Interviewer: What surface does this nanobody cover on its target, a MmcQ/YjbR family DNA-binding protein from Acidobacteriota?

The target sequence is: MMNAEHFRRIALQMEGAIEGAHMGHPDFRVNGRIFATLHPDLQRGMVKLTPEQQQRFTRENPEMFVPESGAWGRQGCTRVRLDLVGEDALGETITLAWQNTTRKNVVGQAKPKRKTRSIPPSPKR

The starting nanobody is: QVQLQESGGGLVQAGGSLRLSCAVSGITVSSALMYWYRQAPGKQRELVAIINRKGRITYADSAKGRFTISRDNTKNTVYLQMDNLKPEDTAVYYCNAFRRYNSYWGQGTQVTVSS

Modelled complex:
Amino acid sequence: MMNAEHFRRIALQMEGAIEGAHMGHPDFRVNGRIFATLHPDLQRGMVKLTPEQQQRFTRENPEMFVPESGAWGRQGCTRVRLDLVGEDALGETITLAWQNTTRKNVVGQAKPKRKTRSIPPSPKR
Amino acid sequence: QVQLQESGGGLVQAGGSLRLSCAVSGITVSSALMYWYRQAPGKQRELVAIINRKGRITYADSAKGRFTISRDNTKNTVYLQMDNLKPEDTAVYYCNAFRRYNSYWGQGTQVTVSS
Repeated sequence: MMNAEHFRRIALQMEGAIEGAHMGHPDFRVNGRIFATLHPDLQRGMVKLTPEQQQRFTRENPEMFVPESGAWGRQGCTRVRLDLVGEDALGETITLAWQNTTRKNVVGQAKPKRKTRSIPPSPKR
Repeated sequence: QVQLQESGGGLVQAGGSLRLSCAVSGITVSSALMYWYRQAPGKQRELVAIINRKGRITYADSAKGRFTISRDNTKNTVYLQMDNLKPEDTAVYYCNAFRRYNSYWGQGTQVTVSS
């Protein structure tokens, strides 16, 4: 059984990854872009997969991986049940999310500078 | 103690091939999620390939069709066969093991592809 600490540990091992917060939710960013988040209940996470990767993981492990609702889900954002997911699948999906997000900073592609999508981390009291 | 040692790098002409090896001690390669990464000078490290404990393989787009990850459990070694090499494949290649919430890195092996 995985938990939020395991999720955090894996995410922060990725090169250039930093932890922040968005609307009180822990998030994990590389080059200023979110690749993974923890839900406020700390029982679920989110990983930014491609639609192809999402389809593979949801097909293979439908109880562990569920697309997010709406446009986010259609673009590949995928909810992870931390109480059900194994170490392999969690490690794989967080790594893929990180890679997908670092590729968006490749030369010749404008980096999104959206103020509303980046909120400085706030310590929880 | 867990140790990873990459070997097999070197200088090769474009279109050539290399086989990298990652010799592992302290854990069995079949008990860990095994990765190959690479890092070109001044660039961020990038994923190349993953092989999980069950042997399922995932490739980054840059590696698909040209690179092959494999595992030899009797030698406790992970390999990266790299074919049809291009100058943009020039990088230090790193082996990484993830097991029981810990990550272990090798020191890397240099691959240089000349045009």

Designer: A mostly helical face. The target's Glu87, Asp88 and Glu92 form an acidic patch, met by the CDR loops. CDR3 also reaches the helix bearing Arg9, Ile10 and Gln13, while the framework covers Thr95, Trp98 and Gln99. Numbering is sequential along each chain, not by an antibody scheme. The structures, and every verdict on whether binding rises, falls or holds, come from computation rather than measurement.

Interviewer: Each mutant is compared with the baseline, the best design so far. What about leucine 33 to lysine in CDR1, with asparagine 52 to histidine in CDR2?

Designer: Leu33 rests against the target's Asp88 and Gly91, and Asn52 against Asp88. The pair is computed to be strongly unfavorable. No reliable bound arrangement emerges, so neither mutation can be singled out.

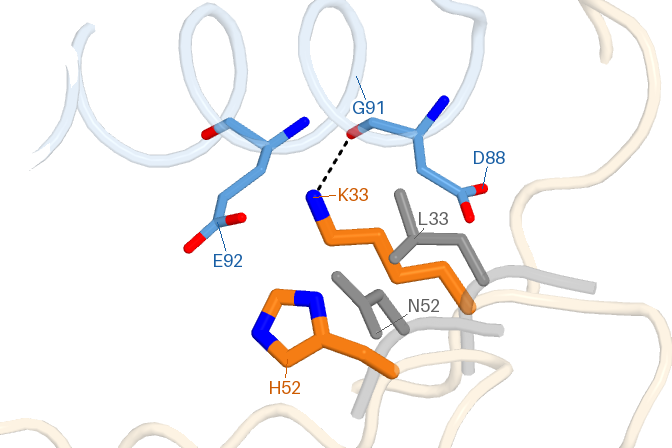
Leucine 33 to lysine and asparagine 52 to histidine near Asp88, Gly91 and Glu92, with old side chains gray, new ones orange and target residues blue. The close-ups each come from a single predicted structure, whose polar contacts are dashed; the description keeps to bonds found in a majority of the models.

Interviewer: And arginine 56 to phenylalanine, in CDR2?

Designer: The binder's Arg56 forms salt bridges with the target's Glu60 and Glu92 and lies against its Phe57 and its own Arg56. The modelled interaction is essentially unchanged. Phenylalanine only grazes the target's arginine, so perhaps relief from charge repulsion offsets the lost bridges.

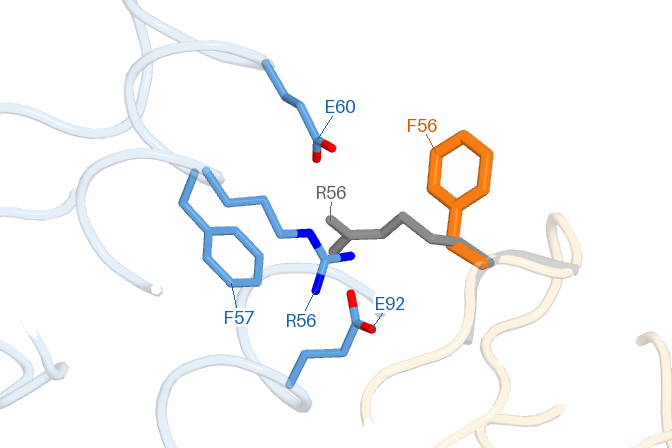
Arginine 56 to phenylalanine beside the target's Arg56, Phe57, Glu60 and Glu92.

Interviewer: Isoleucine 57 to tryptophan in CDR2, with tyrosine 101 to serine in CDR3?

Designer: Ile57 makes a backbone hydrogen bond to the target's Arg56. Tyr101 covers the target's Met2, His6 and Arg9, and its backbone bonds to Glu87. The result is computed to be neutral. Tryptophan hardly reaches the target, while serine keeps the backbone bond and adds hydrogen bonds to Arg9 and Glu87, possibly compensating for the ring.

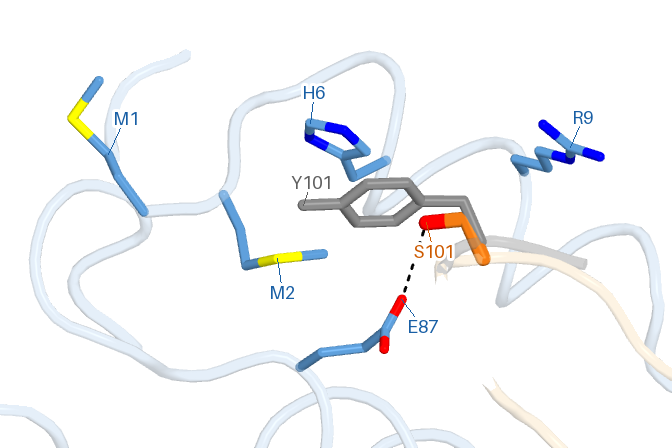
Tyrosine 101 to serine near the target's Met2, His6, Arg9 and Glu87.

Interviewer: Tyrosine 35 to tryptophan in CDR1, with arginine 99 to isoleucine in CDR3?

Designer: Tyr35 leans on and hydrogen-bonds to the target's Thr95, and Arg99 just brushes Glu87. The modelled interaction gets weaker. Tryptophan keeps the contact without the hydrogen bond, isoleucine stays marginal, and the binder's Arg53 loses its backbone bond to Asp88. The missing hydroxyl is a plausible cause, though not an isolated one.

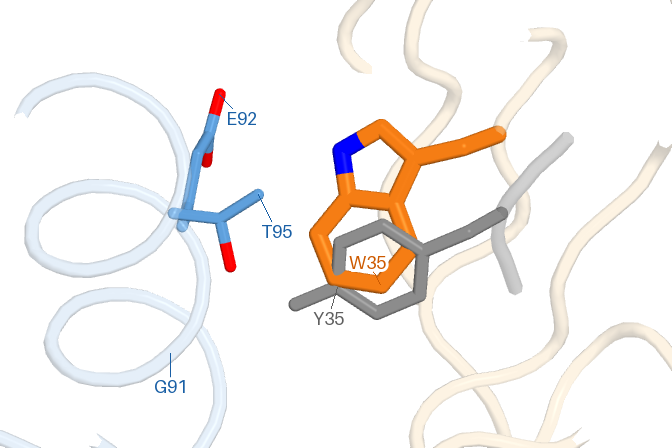
Tyrosine 35 to tryptophan beside the target's Gly91, Glu92 and Thr95.

Interviewer: What does tyrosine 101 to histidine do?

Designer: It replaces the ring covering the target's Met2, His6 and Arg9, and predicted binding holds steady. Histidine still meets Met2 and His6 and hydrogen-bonds to Glu87, with backbone bonds to Glu87 and Gln13. The backbone may matter more here than the side chain.

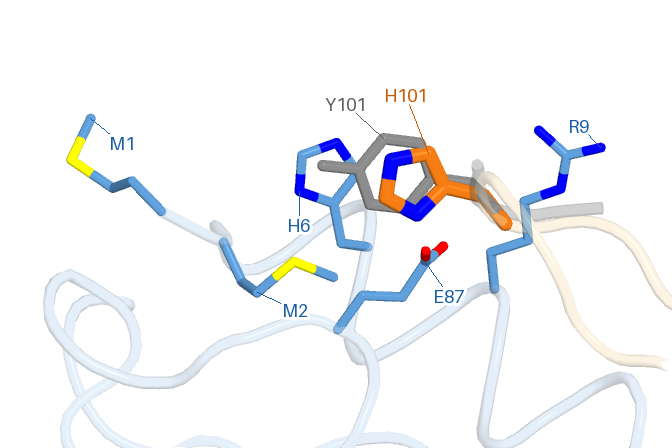
Tyrosine 101 to histidine near the target's Met2, His6, Arg9 and Glu87.

Interviewer: Isoleucine 57 to leucine?

Designer: Ile57 meets the target's Arg56 through its backbone, and the swap is computed to be neutral. That hydrogen bond gives way to a faint contact, suggesting it contributes little.

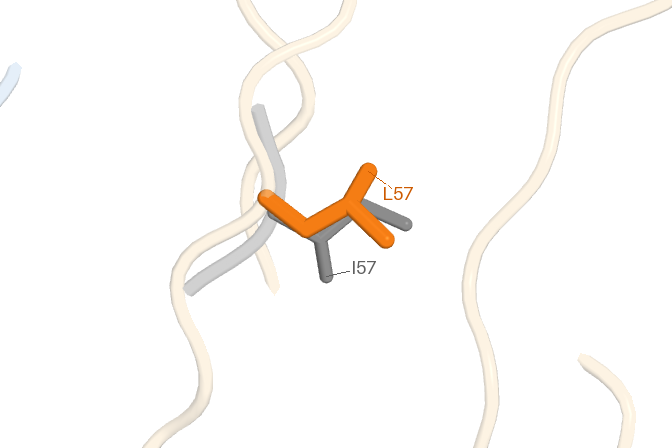
Isoleucine 57 to leucine, with no target residue close enough to draw.

Interviewer: Tyrosine 101 to glycine with serine 103 to glutamine, both in CDR3?

Designer: Tyr101 sits over the target's Met2, His6 and Arg9, and Ser103 hydrogen-bonds to its Gln13. The modelled interaction gets stronger, and this mutant becomes the baseline. Glycine's backbone bonds to Arg9, Gln13 and Glu87, while the new glutamine lies against Gln13. A more flexible loop or the longer side chain could be responsible.

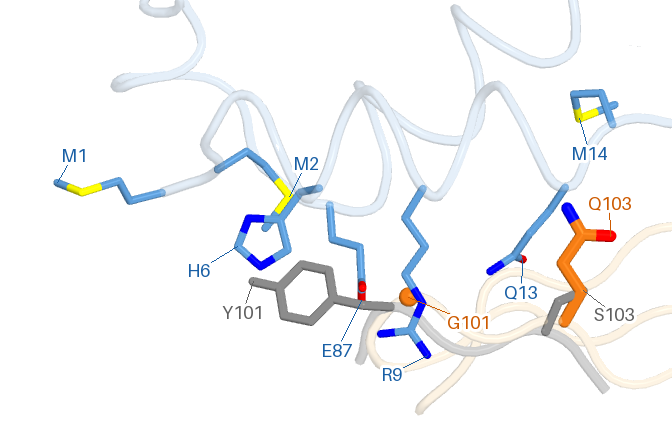
Tyrosine 101 to glycine and serine 103 to glutamine near the target's Arg9, Gln13 and Glu87.

Interviewer: Arginine 99 to glutamine?

Designer: The binder's Arg99 only skims the target's Glu87. Predicted binding stays level. Glutamine is equally peripheral, so the positive charge seems dispensable.

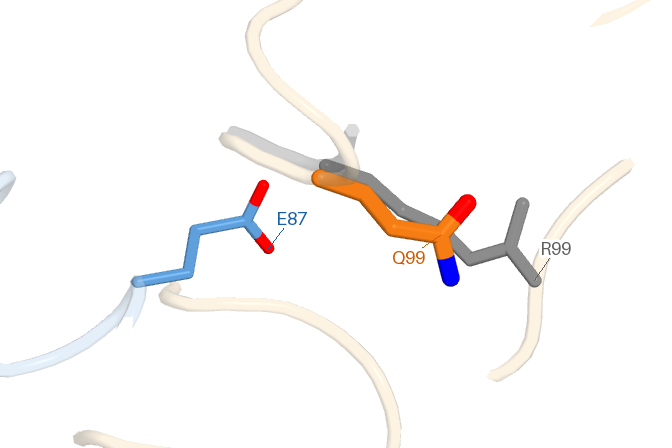
Arginine 99 to glutamine near the target's Glu87.

Interviewer: Isoleucine 50 to valine in CDR2, with glutamine 103 to aspartate?

Designer: In this baseline Ile50 lightly touches the target's Glu92, and Gln103 lies against its Gln13. Together they are computed to be highly unfavorable. The complex has no dependable geometry, leaving no contacts to explain why.

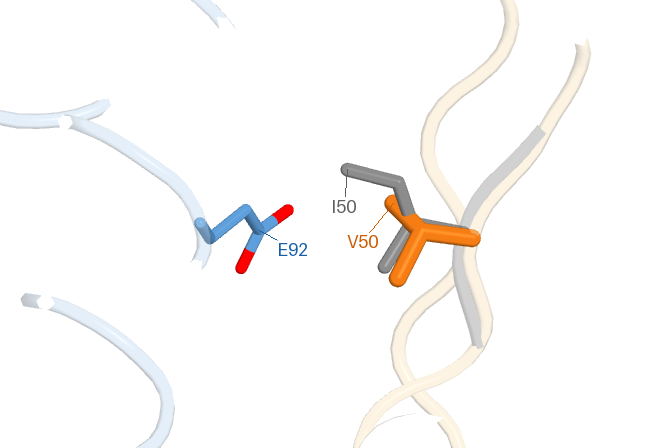
Isoleucine 50 to valine, laid onto the earlier design's pose, near the target's Glu92.

Interviewer: Asparagine 102 to glutamine, in CDR3?

Designer: Asn102 hydrogen-bonds to the target's Arg9. The modelled interaction stays much the same. Glutamine gives up that bond and merely brushes Gln13, so the bond is probably minor.

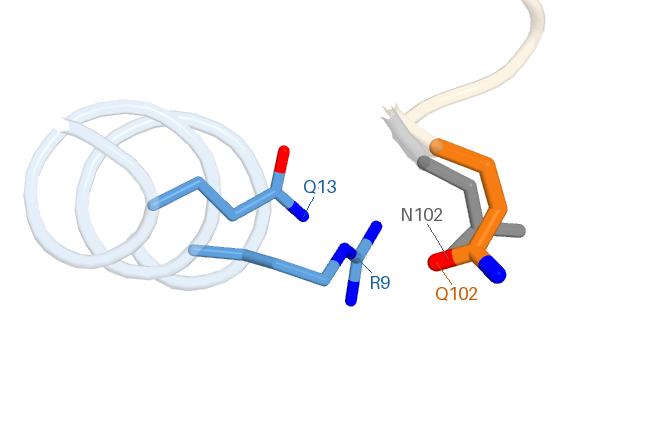
Asparagine 102 to glutamine near the target's Arg9 and Gln13.

Interviewer: Leucine 33 to glutamate with glutamine 103 to alanine?

Designer: Leu33 now contacts the target's Asp88, Gly91 and Glu92, and Gln103 its Gln13. The modelled interaction gets much weaker. Glutamate puts negative charge beside Asp88 and Glu92, alanine scarcely reaches Gln13, and the binder's Glu46 loses a salt bridge to the target's Arg103. Repulsion and lost contact may both contribute.

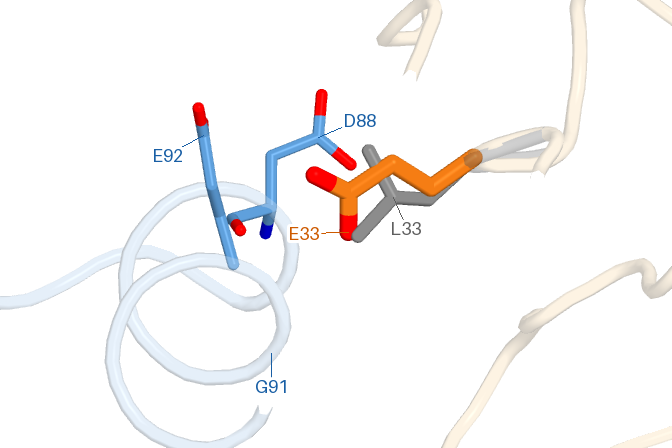
Leucine 33 to glutamate beside the target's Asp88, Gly91 and Glu92.

Interviewer: Isoleucine 50 to leucine with glutamine 103 to asparagine?

Designer: These again replace the light touch on the target's Glu92 and the contact with its Gln13. The pair is computed to be very unfavorable, with no trustworthy placement of the binder. Both swaps are conservative, so at least one position may need a precise shape.

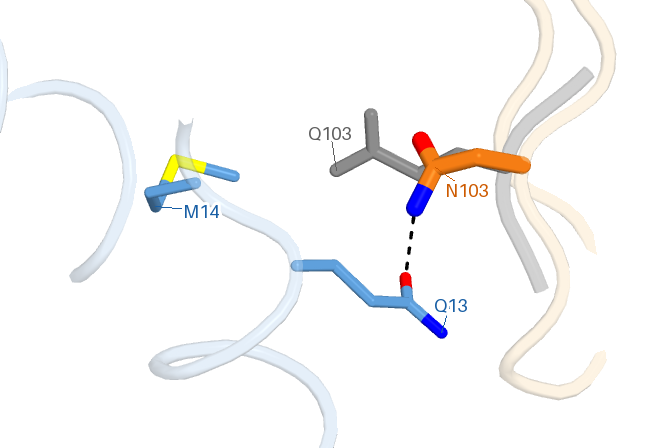
Glutamine 103 to asparagine near the target's Gln13 and Met14.

Interviewer: And isoleucine 50 to proline alone?

Designer: Ile50 has just that slight contact with the target's Glu92. The mutation is computed to be strongly unfavorable, and the binding mode becomes uncertain. So small a contact doesn't explain it. Isoleucine may support the nanobody's own binding surface, which would also fit the valine and leucine mutants.

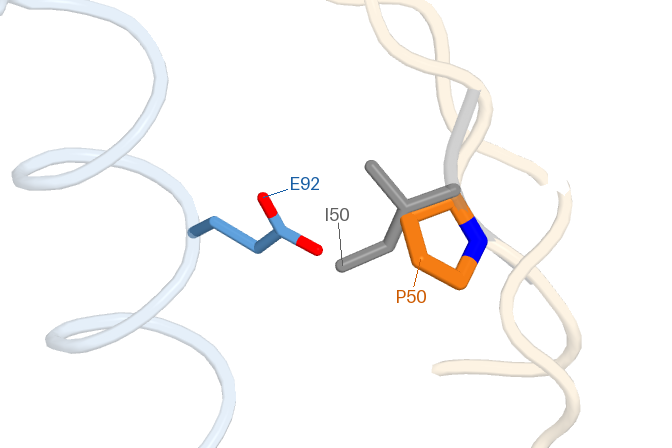
Isoleucine 50 to proline, laid onto the earlier design's pose, near the target's Glu92.

Interviewer: Asparagine 52 to aspartate, with arginine 100 to lysine in CDR3?

Designer: Asn52 sits at the edge of the target's Asp88 and Glu92, and Arg100 bonds to Glu87 through its backbone. The modelled interaction gets far weaker. Lysine keeps that bond, but aspartate faces like charges, and the binder's Arg56 loses its bridge to Glu92. Repulsion is a likely contributor.

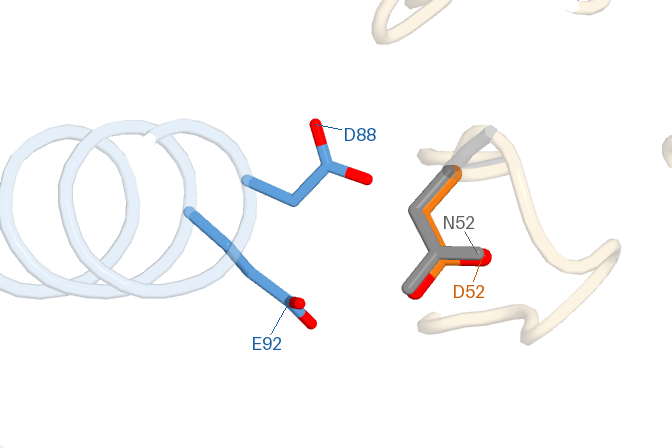
Asparagine 52 to aspartate beside the target's Asp88 and Glu92.

Interviewer: Asparagine 102 to arginine?

Designer: This removes the side chain that hydrogen-bonds to the target's Arg9, and it is computed to be neutral. Like glutamine, arginine only grazes Gln13, suggesting a tolerant position.

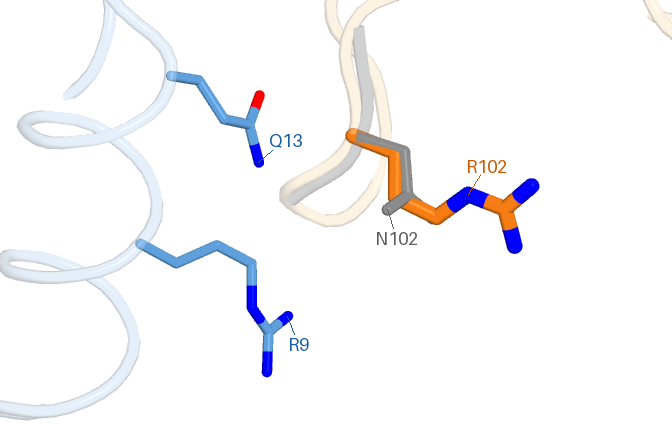
Asparagine 102 to arginine near the target's Arg9 and Gln13.

Interviewer: Asparagine 52 to lysine with arginine 99 to valine?

Designer: Both originals make faint contacts, Asn52 with the target's Asp88 and Glu92, and Arg99 with its Glu87. The modelled interaction gets much weaker. Valine stays marginal. Lysine gains a salt bridge to Glu92 but approaches the target's Arg56, while the binder's Leu33, Gln44 and Arg53 all lose contacts. Position 52 may accommodate neither charge nor extra bulk, although it never changes alone.

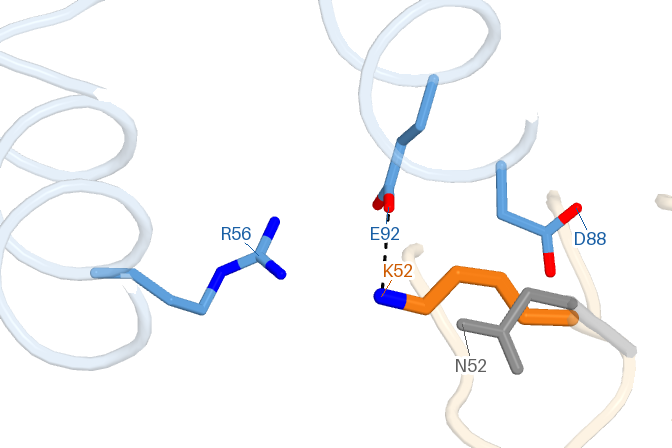
Asparagine 52 to lysine among the target's Arg56, Asp88 and Glu92.

Interviewer: Phenylalanine 98 to leucine, in CDR3?

Designer: Phe98 nestles against the target's Ile10 and Glu87. The mutation is computed to be favorable and joins the baseline. Leucine keeps both contacts, and the binder's Asn52 gains a hydrogen bond to Glu92. A smaller hydrophobic side chain may let the surfaces settle together better.

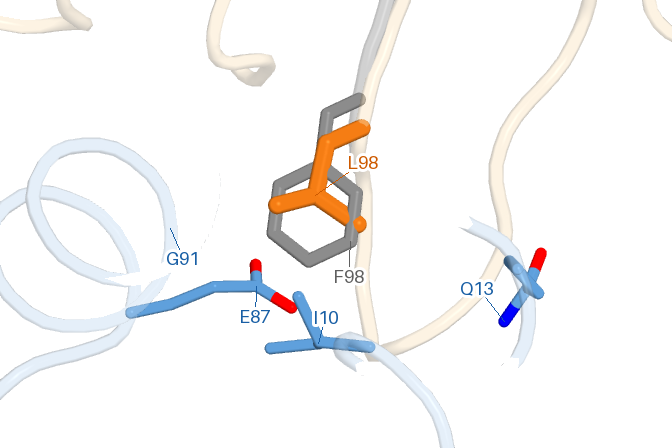
Phenylalanine 98 to leucine near the target's Ile10, Gln13, Glu87 and Gly91.

Interviewer: What does asparagine 102 to arginine do on this baseline?

Designer: Here Asn102 only skirts the target's Arg9 and Gln13. Predicted binding is about the same. Arginine again makes little contact beyond brushing Gln13, so there is presumably little to gain or lose.

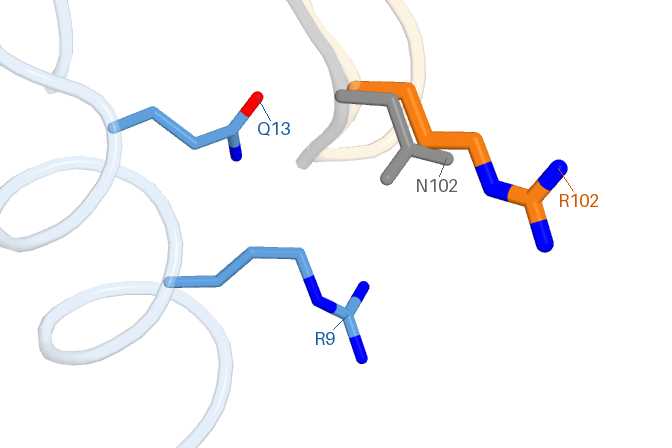
Asparagine 102 to arginine beside the target's Arg9 and Gln13.

Interviewer: Arginine 100 to aspartate with glycine 101 to tyrosine?

Designer: Both residues use their backbones, Arg100 bonding to the target's Glu87 and Gly101 to its Gln13 and Glu87. The modelled interaction gets stronger, and both mutations are kept. Those bonds persist, tyrosine covers Met2, His6, Arg9, Ile10 and Glu87, and the binder's Arg53 gains a salt bridge to Glu87. These gains may outweigh placing aspartate near Glu87's like charge, but neither mutation earns sole credit.

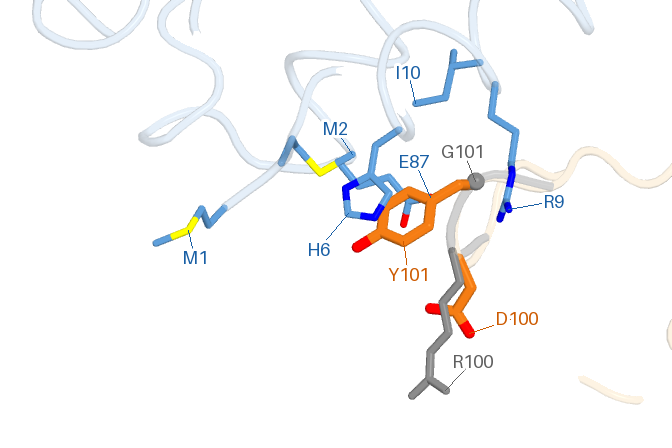
Glycine 101 to tyrosine and arginine 100 to aspartate near the target's Met2, His6, Arg9, Ile10 and Glu87.

Interviewer: Which design comes out best?

Designer: That last mutant, with a confidently modelled interface and far stronger predicted binding than the start. It carries phenylalanine 98 to leucine, arginine 100 to aspartate and serine 103 to glutamine, with Tyr101 restored.

Its sequence is: QVQLQESGGGLVQAGGSLRLSCAVSGITVSSALMYWYRQAPGKQRELVAIINRKGRITYADSAKGRFTISRDNTKNTVYLQMDNLKPEDTAVYYCNALRDYNQYWGQGTQVTVSS

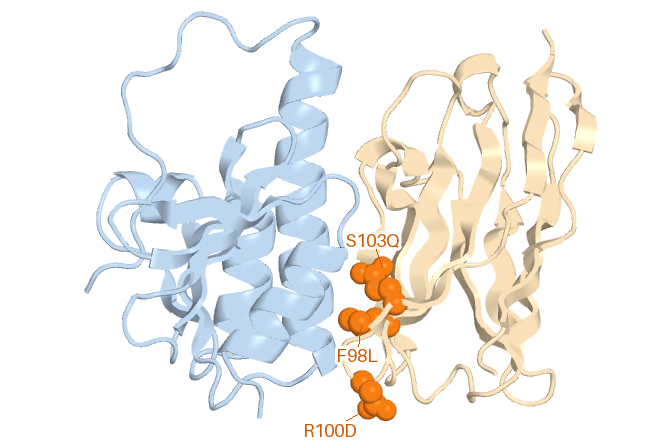
The final complex, with the target pale blue, the binder pale orange and side chains that differ from the start as orange spheres.

Interviewer: So what does this target want from a binder?

Designer: The predictions favor a CDR3 whose backbone bonds to the target's Glu87 and Gln13, with leucine at 98 against Ile10 and glutamine at 103 against Gln13. Tyrosine at 101 suits the final loop, though smaller residues are tolerated earlier.

At the acidic patch, they favor the binder's uncharged Leu33, Ile50 and Asn52, with Arg53 supplying salt bridges. The binder's Tyr35 offers a hydroxyl to Thr95, and its Tyr37 and Leu47, never varied, provide hydrophobic cover for the target's Trp98 and Gln99. Binder positions 56, 57, 99 and 102 look more permissive.

The predictions argue against proline at 50. Less certainly, because the evidence comes from paired mutations, they disfavor other replacements there, charge of either sign at 33 or 52, histidine at 52, tryptophan at 35 and a shortened side chain at 103.